# Mutations in a minibinder against the thioesterase PaaI

The target is the bacterial hydroxyphenylacetyl-CoA thioesterase PaaI.

Target sequence: MTDPHAPDDALATAAGDALYARDRTAHHLGIRLDAIAPGYARMSLTVQEWMLQGHDMCHGGIMFALADTAMAFASNSRGTSHVALNANIDFLRPAFAGETLVAEAREGNRTRRTGMYDVSIVNAAGETVCHFRGRTYGTGAPVIRDETT

Starting binder sequence: QTYEELKRKYRRQAEKAAEAYAKELGIPEEQAKKEHYYVARVAFREGGEDQLLNFLKELVRDVLGEEAYAALFL

A model of the two together, with the target as the first chain:
């Protein structure tokens, strides 16, 4: 045994890979898993033309989906399934087609079954596009599923 | 088994788990009941009856203590 925290990092990677492999919404929206660690996830999305709402900017629902997905990965990074309990988002800047948005979710507080996460979405210039805050609750189920028949 | 069948089977346990949920989160019991049912249903979808039962057990035991746990599950 060399580093008592190495299993936590390996677990986060395995949990993220497992969750991403079955996340059909992330794949359809083009959300990418860029990094994951215990209580942390970085995810990105490039705004596509069809994501534009009636004022020609990225729909707030798309940005919400990006932030929510980042929270899902951060909260599940410790291997136990967590689901969103509630969330709020502040829209601070518009985003447009062709822009790459990066969401970083960071765990604020975690009890055995609850989690609190702050998610910032930034553009290529480093400007904050959204702040998202959410709470999660654990089901007790493993994120990494057994292969059974 | 359907979730609705299990909901009836474990009604007493689920009601106590909702009380534990409210206490843990510091929220009104009516809100806790709604939220608890949502999370319980997710637990069932993830791992069936066993996962649902584990969810109820752990919540009651951790928040309401060993006496409440023993009365409902042992």
């Amino acid at each position: 045994m060399t580093d008592p925290h190495a299993p936590d990092d390996a677990l986060a990677t395995a949990a993220g890979d497992a969750l991403y492999a079955r996340d059909r919404t992330a794949h359809h929206l083009g959300i990418r898993l860029d990094a994951i660690a215990p209580g942390y996830a970085r995810m990105s999305l490039t705004v596509q033309e069809w994501m534009l709402q009636g004022h020609d900017m990225c729909h707030g629902g798309i940005m919400f989906a990006l932030a929510d997905t980042a929270m899902a990965f951060a909260s599940n990074s410790r291997g136990t399934s967590h689901v969103a309990l509630n969330a709020n988002i502040d829209f601070l800047r518009p985003a447009f087609a062709g822009e790459t948005l990066v969401a970083e979710a960071r765990e604020g507080n975690r009890t055995r079954r609850t989690g609190m996460y702050d998610v910032s979405i930034v553009n290529a210039a480093g400007e904050t596009v959204c702040h998202f805050r959410g709470r999660t609750y654990g089901t007790g189920a493993p994120v990494i599923r057994d292969e059974t028949t | 088994q359907t979730y609705e069948e299990l909901k009836r089977k474990y009604r007493r346990q689920a009601e106590k788990a909702a009380e534990a949920y409210a206490k843990e989160l510091g929220i009104p019991e009516e809100q806790a009941k709604k939220e608890h049912y949502y999370v319980a249903r997710v637990a069932f979808r993830e791992g069936g009856e066993d996962q649902l039962l584990n969810f109820l057990k752990e919540l009651v035991r951790d928040v309401l203590g060993e006496e409440a746990y023993a009365a409902l599950f042992l």

All structures and outcomes here are computed predictions, and none has been tested by experiment.

## Binder positions away from the target

Round 1 mutates the binder's His36 to Phe and Glu67 to Ala, and the design ranks better, becoming the template for the next round. Neither position, in helices 2 and 4 respectively, touches the target consistently before or after, so contacts do not explain the gain.

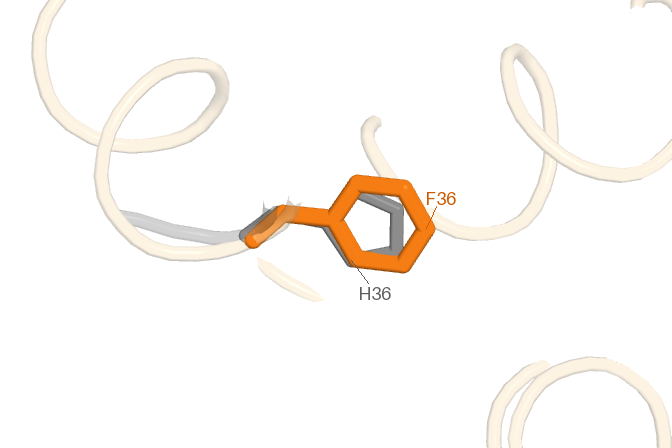
His36 to Phe, with no target residue near enough to draw; close-ups show old side chains in gray, new ones in orange and target residues in blue. Each close-up shows one of several predicted models, with close polar atoms joined by dashes; the description keeps to bonds found in a majority of the models.

## The surface around target Tyr137 and Thr139

Round 2 combines Tyr21 to Trp, Val39 to His and Gln51 to Met, and scores far below the template, which is kept. In the template, binder Tyr21 and Val39 lie against target Tyr137, while Gln51 hydrogen-bonds to the backbone of target Thr139. The mutant cannot be placed reliably on the target. Crowding or the loss of Gln51's polar amide could be responsible.

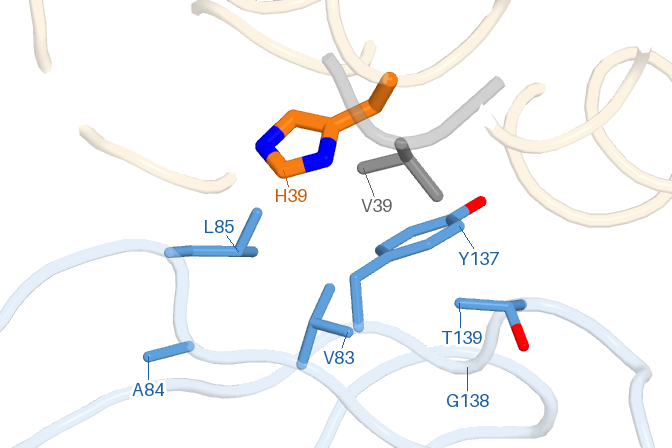
Val39 to His, with target Val83, Leu85, Tyr137 and Thr139.

Round 3, Phe55 to Gln with Asp62 to Tyr, ranks far worse and is dropped. Both sit in helix 3, where Phe55 covers target Tyr137 and Thr139, and Asp62 forms salt bridges with target Arg112 and Arg113. The mutations remove an aromatic surface and a complementary charge, and the binding mode becomes uncertain.

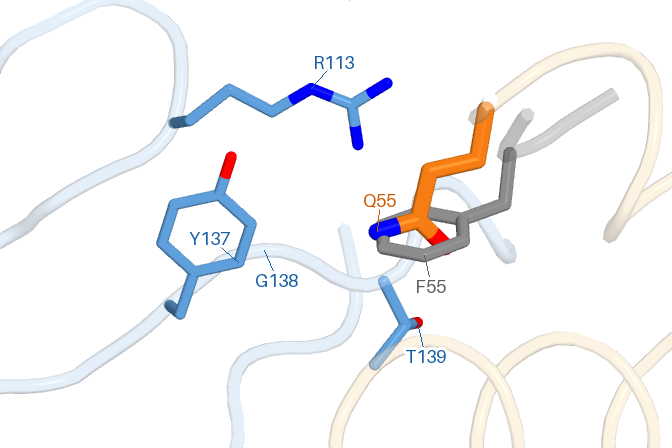
Phe55 to Gln, with target Arg113, Tyr137, Gly138 and Thr139.

Round 4 makes Phe55 to Gln alone, which is predicted to weaken binding and is not kept. The glutamine hydrogen-bonds to the backbone of target Gly138, but it and binder Leu25 both lose contact with target Tyr137. The new bond apparently cannot replace that packing. Because this loss is milder than in round 3, Asp62 to Tyr probably added harm there.

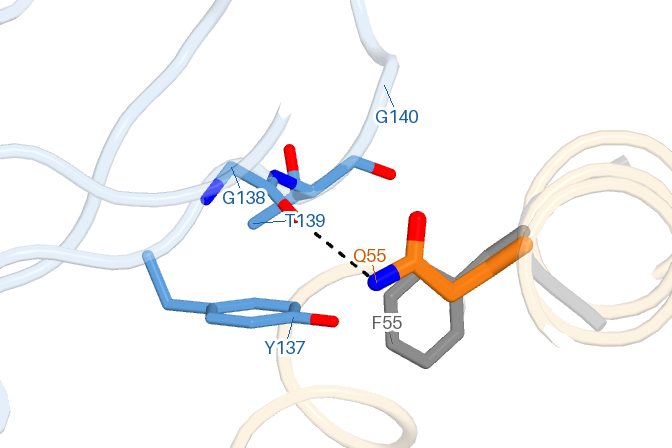
Phe55 to Gln, with target Tyr137 through Gly140.

## The target's arginine loop

In round 5, Glu58 to Asp scores above the template and is carried forward. The glutamate in helix 3 only grazes target Arg113, whereas the aspartate forms salt bridges with both Arg112 and Arg113. The charge is unchanged, so the shorter side chain probably positions it better.

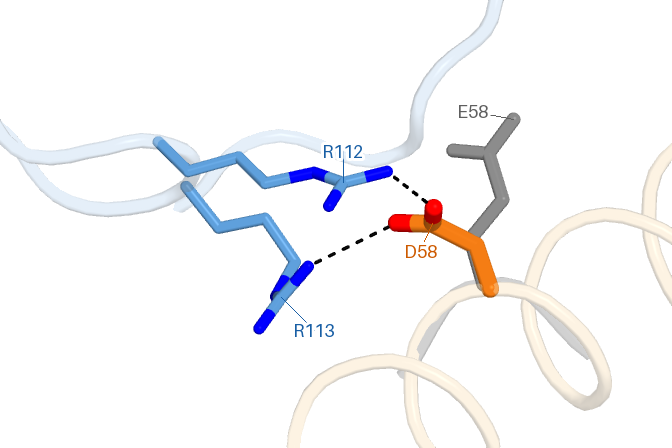
Glu58 to Asp, with target Arg112 and Arg113.

## Helices 1 and 2 against the target's strands

Round 6 introduces Ala22 to Gln, Leu25 to Gln and Tyr38 to Phe; the design ranks better and becomes the template. Gln25 preserves the leucine's contact with target Tyr137 and adds hydrogen bonds to target Thr114 and Arg135. Phe38 reaches target Val83 as well as Leu85, while position 22 stays off the interface. Both contacting side chains seem well matched, polar to polar and nonpolar to nonpolar, but their contributions cannot be separated.

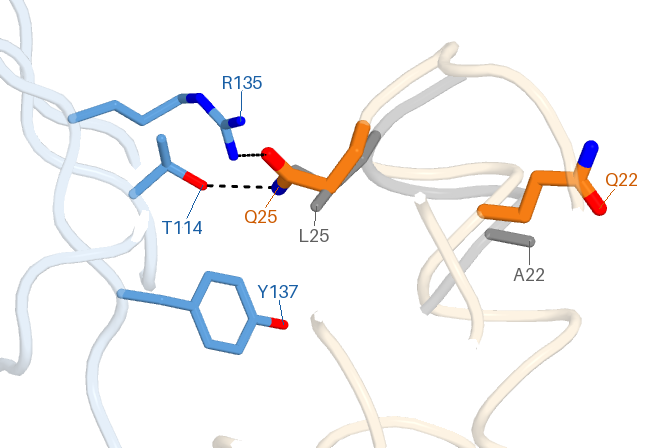
Leu25 to Gln and Ala22 to Gln, with target Thr114, Arg135 and Tyr137.

Round 7, Tyr21 to Phe with Leu56 to Ala, ranks level with the template, which stays in place. Either ring at position 21 rests against target Tyr137, and position 56 has no lasting target contact. The binder's tyrosine hydroxyl appears dispensable.

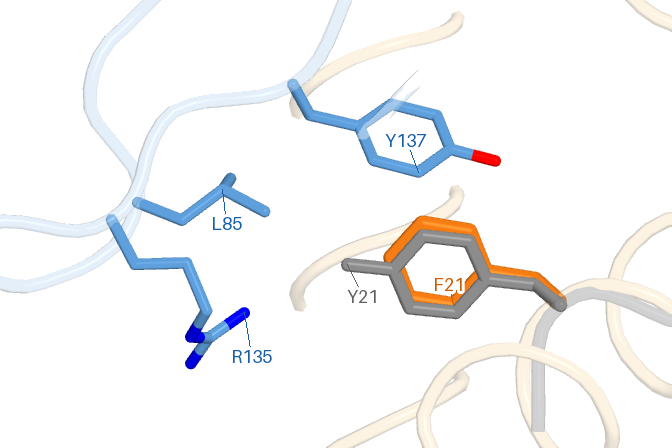
Tyr21 to Phe, with target Leu85, Arg135 and Tyr137.

## Contacts on either side of target Tyr137

Round 8 pairs Gln51 to Arg with Leu59 to Gly, scores below the template and is discarded. Arg51 keeps the hydrogen bond to the backbone of target Thr139 and adds one to Gly140. However, binder Asp58 loses its salt bridge to target Arg113, and binder Gln25 slips off target Tyr137. Leu59 makes little target contact, but a flexible glycine in its place may loosen helix 3.

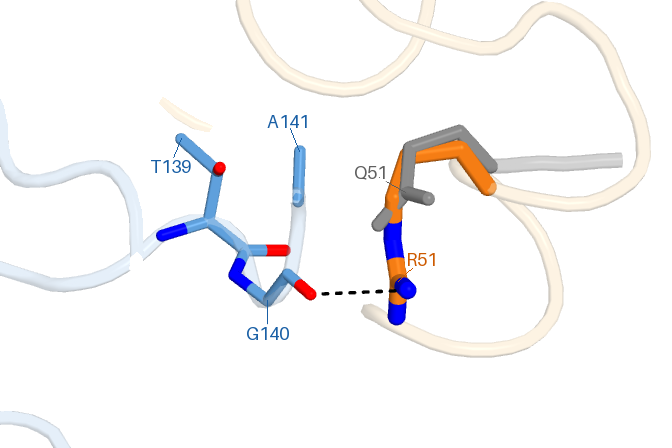
Gln51 to Arg, with target Thr139, Gly140 and Ala141.

In round 9, Ala14 to Leu with Tyr21 to Phe is predicted to strengthen binding, and both enter the template. Phe21 now touches target Leu85 as well as Tyr137, although binder Val39 loses target Thr139. Leu14 stays clear of the target. Since Tyr21 to Phe brought no gain with a different partner in round 7, Leu14 may help indirectly, perhaps by supporting helix 1.

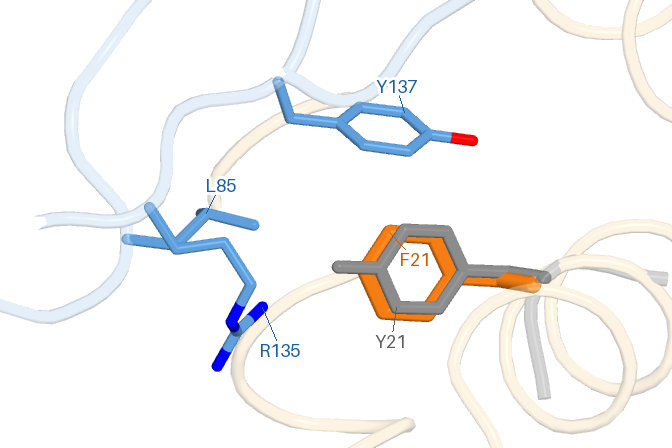
Tyr21 to Phe, with target Leu85, Arg135 and Tyr137.

Round 10, Gln51 to Arg with Phe55 to Tyr, ranks worse and leaves the template unchanged. Tyr55 retains the ring's contacts and adds a hydrogen bond to target Tyr137, but Arg51 lacks the glutamine's bond to the target's Thr139 backbone. Binder Glu24, Phe38 and Val42 also lose packing, suggesting that the larger side chains shift the fit.

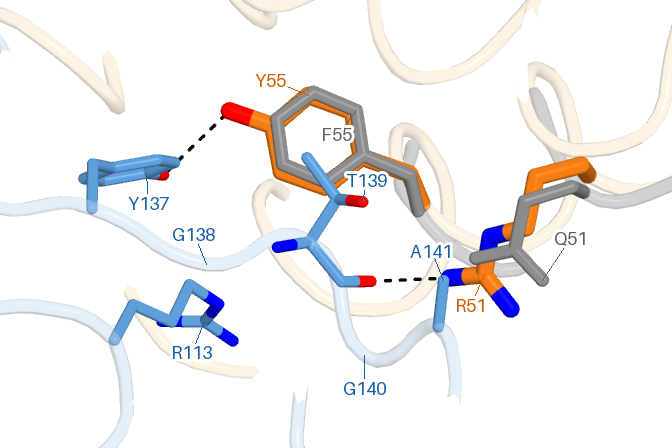
Phe55 to Tyr and Gln51 to Arg, with target Arg113 and Tyr137 through Ala141.

Round 11 mutates Phe21 to His, Val39 to Ala and Phe55 to Ala, and the result scores far below the template and is rejected. All three positions surround target Tyr137. Ala39 still touches it, but His21 pulls away and Ala55 offers only a backbone hydrogen bond. Binder Glu24 also loses its hold on target Tyr137 and Arg113. Stripping so much nonpolar surface from one site probably explains the drop.

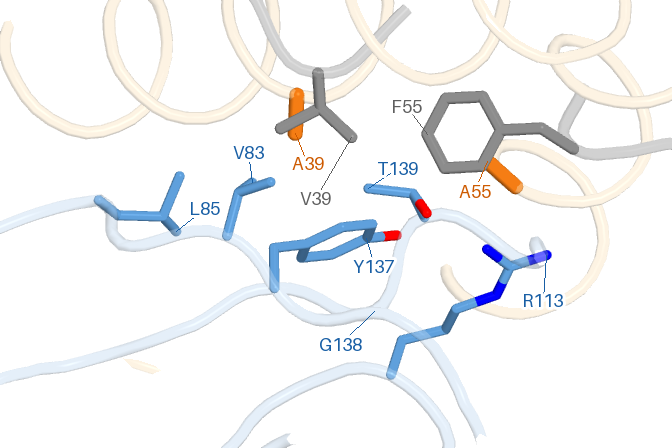
Val39 to Ala and Phe55 to Ala, with target Val83, Leu85, Arg113, Tyr137 and Thr139.

Round 12 tests Phe55 to Pro, which is predicted to weaken binding and is not adopted. Proline leaves target Tyr137 and only brushes Thr139 and Gly140. Binder Asp58 loses its salt bridges too, so proline may distort helix 3 in addition to removing the aromatic ring.

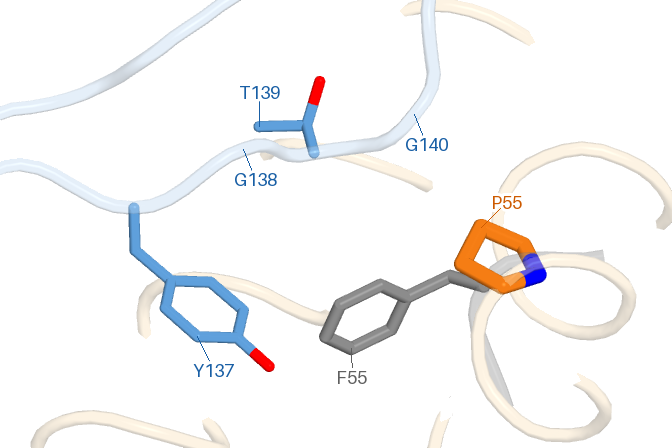
Phe55 to Pro, with target Tyr137 through Gly140.

## Charged contacts with the target's arginines

In round 13, Glu24 to Asp with Phe38 to Leu ranks worse, so the template stands. Asp24 in helix 1 keeps the hydrogen bond to target Tyr137 but loses the salt bridge to Arg113. Leu38 makes only marginal contact where the ring covered target Val83 and Leu85, and binder Asp58 loses its salt bridges. The shortening that helped at position 58 may leave position 24 without enough reach.

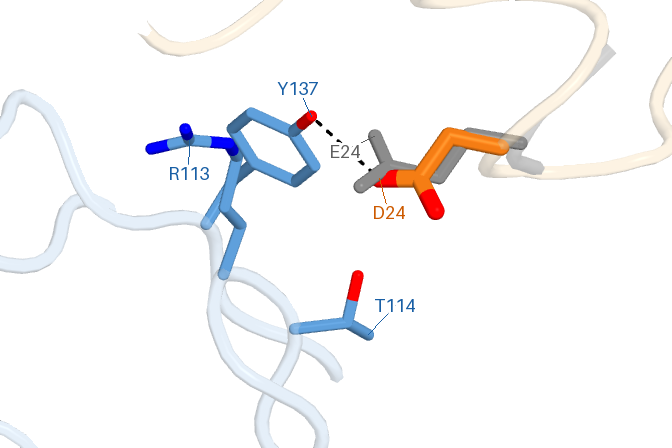
Glu24 to Asp, with target Arg113, Thr114 and Tyr137.

Round 14 brings together Phe21 to Met, Glu35 to Arg and Asp62 to Pro, scoring far below the template, which is retained. Met21 holds target Tyr137 but not Leu85. In helix 2, Arg35 replaces a salt bridge to target Arg135 with a nearby like charge, and Pro62 gives up the salt bridges to target Arg112 and Arg113. Poorer charge matching at both sites is a likely cause.

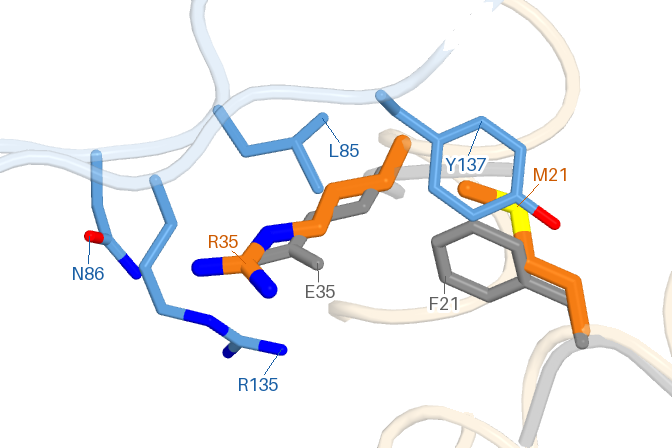
Glu35 to Arg and Phe21 to Met, with target Leu85, Asn86, Arg135 and Tyr137.

Round 15, Asp58 to Asn with Leu59 to Arg, ranks far worse and is set aside. Neutral Asn58 cannot keep the salt bridges to target Arg112 and Arg113. Arg59 gains a hydrogen bond and packing with target Tyr137, but brings positive charge close to Arg113, which also loses its salt bridge to binder Glu24. The electrostatic cost appears to outweigh the new contacts.

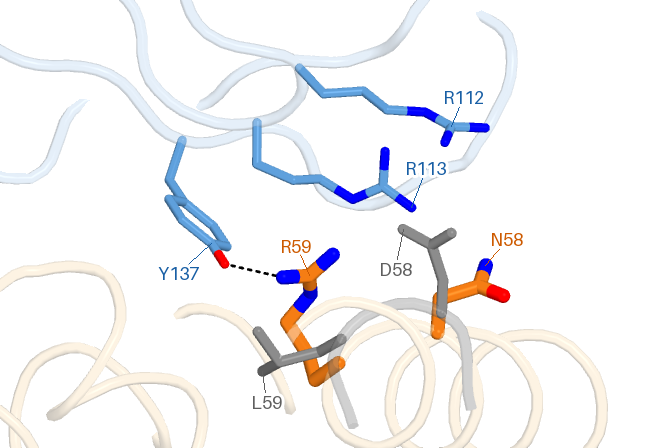
Leu59 to Arg and Asp58 to Asn, with target Arg112, Arg113 and Tyr137.

## Helices 1 and 2 near target Tyr137 and Thr139

Round 16 makes Gln25 to Tyr, Ala43 to Leu and Glu46 to Asp; the design scores far below the template and is abandoned. In the template, Gln25 hydrogen-bonds to target Thr114 and Arg135, Glu46 does so to target Ser81 and Thr139, and Ala43 sits just beside Thr139. No dependable complex is predicted for the mutant, so added bulk and lost hydrogen bonds remain only possible explanations.

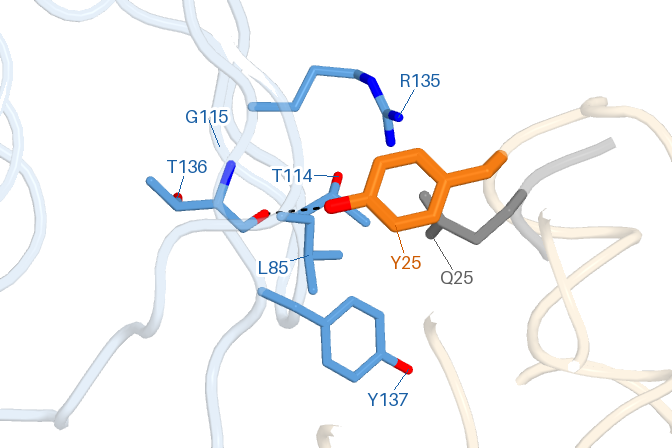
Gln25 to Tyr, with target Leu85, Thr114, Arg135 and Tyr137.

In round 17, Val39 to Leu with Ala43 to Phe ranks far worse and is not carried forward. Leu39 adds contact with target Leu85, and Phe43 presses against target Thr139. Meanwhile, binder Glu24 and Gln25 lose packing with target Tyr137, and binder Phe38 leaves target Val83. The extra bulk on helix 2 may wedge its neighbors away.

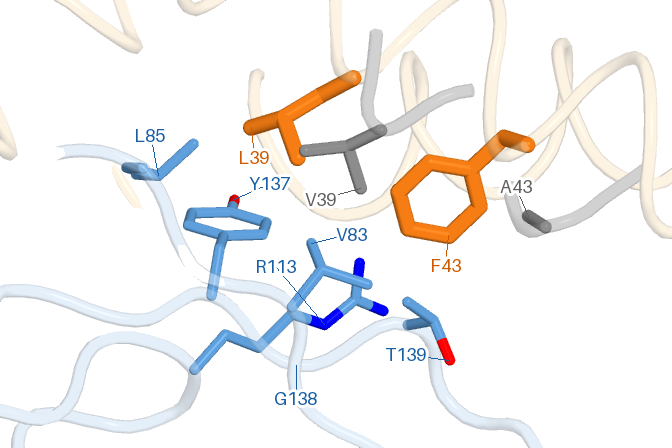
Val39 to Leu and Ala43 to Phe, with target Val83, Leu85, Arg113, Tyr137 and Thr139.

## The overall interface

The best design is the one from round 9, which carries the mutations of rounds 1, 5, 6 and 9. It ranks far better than the starting binder, and its interface is predicted with confidence.

Final binder sequence: QTYEELKRKYRRQLEKAAEAFQKEQGIPEEQAKKEFYFVARVAFREGGEDQLLNFLKDLVRDVLGEAAYAALFL

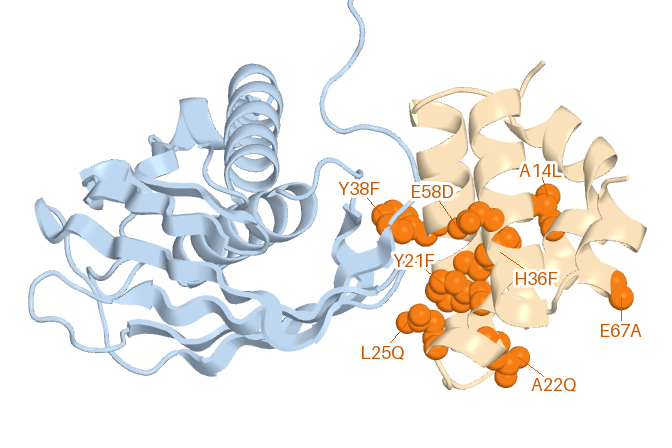
The final complex, with the target in pale blue, the binder in pale orange and side chains that differ from the start as orange spheres.

The predictions favor a close nonpolar fit around target Tyr137, Thr139, Val83 and Leu85. The binder supplies it with phenylalanines at 21, 38 and 55 and compact valines at 39 and 42. Around this patch, they favor acidic side chains of suitable length: Glu24, Asp58 and Asp62 for the target's Arg112–Arg113 loop, and Glu35 for target Arg135. Binder Gln25, Glu46 and Gln51 complete the interface with hydrogen bonds to target Thr114, Arg135, Ser81 and Thr139.

The predictions argue against replacing Phe55, adding bulk at binder positions 39 and 43, putting proline or glycine into helix 3, and facing the target's arginines with neutralized or positive side chains. Most of this evidence comes from combined mutations, and only the preferences for Phe55 and Asp58 rest on mutations tested alone.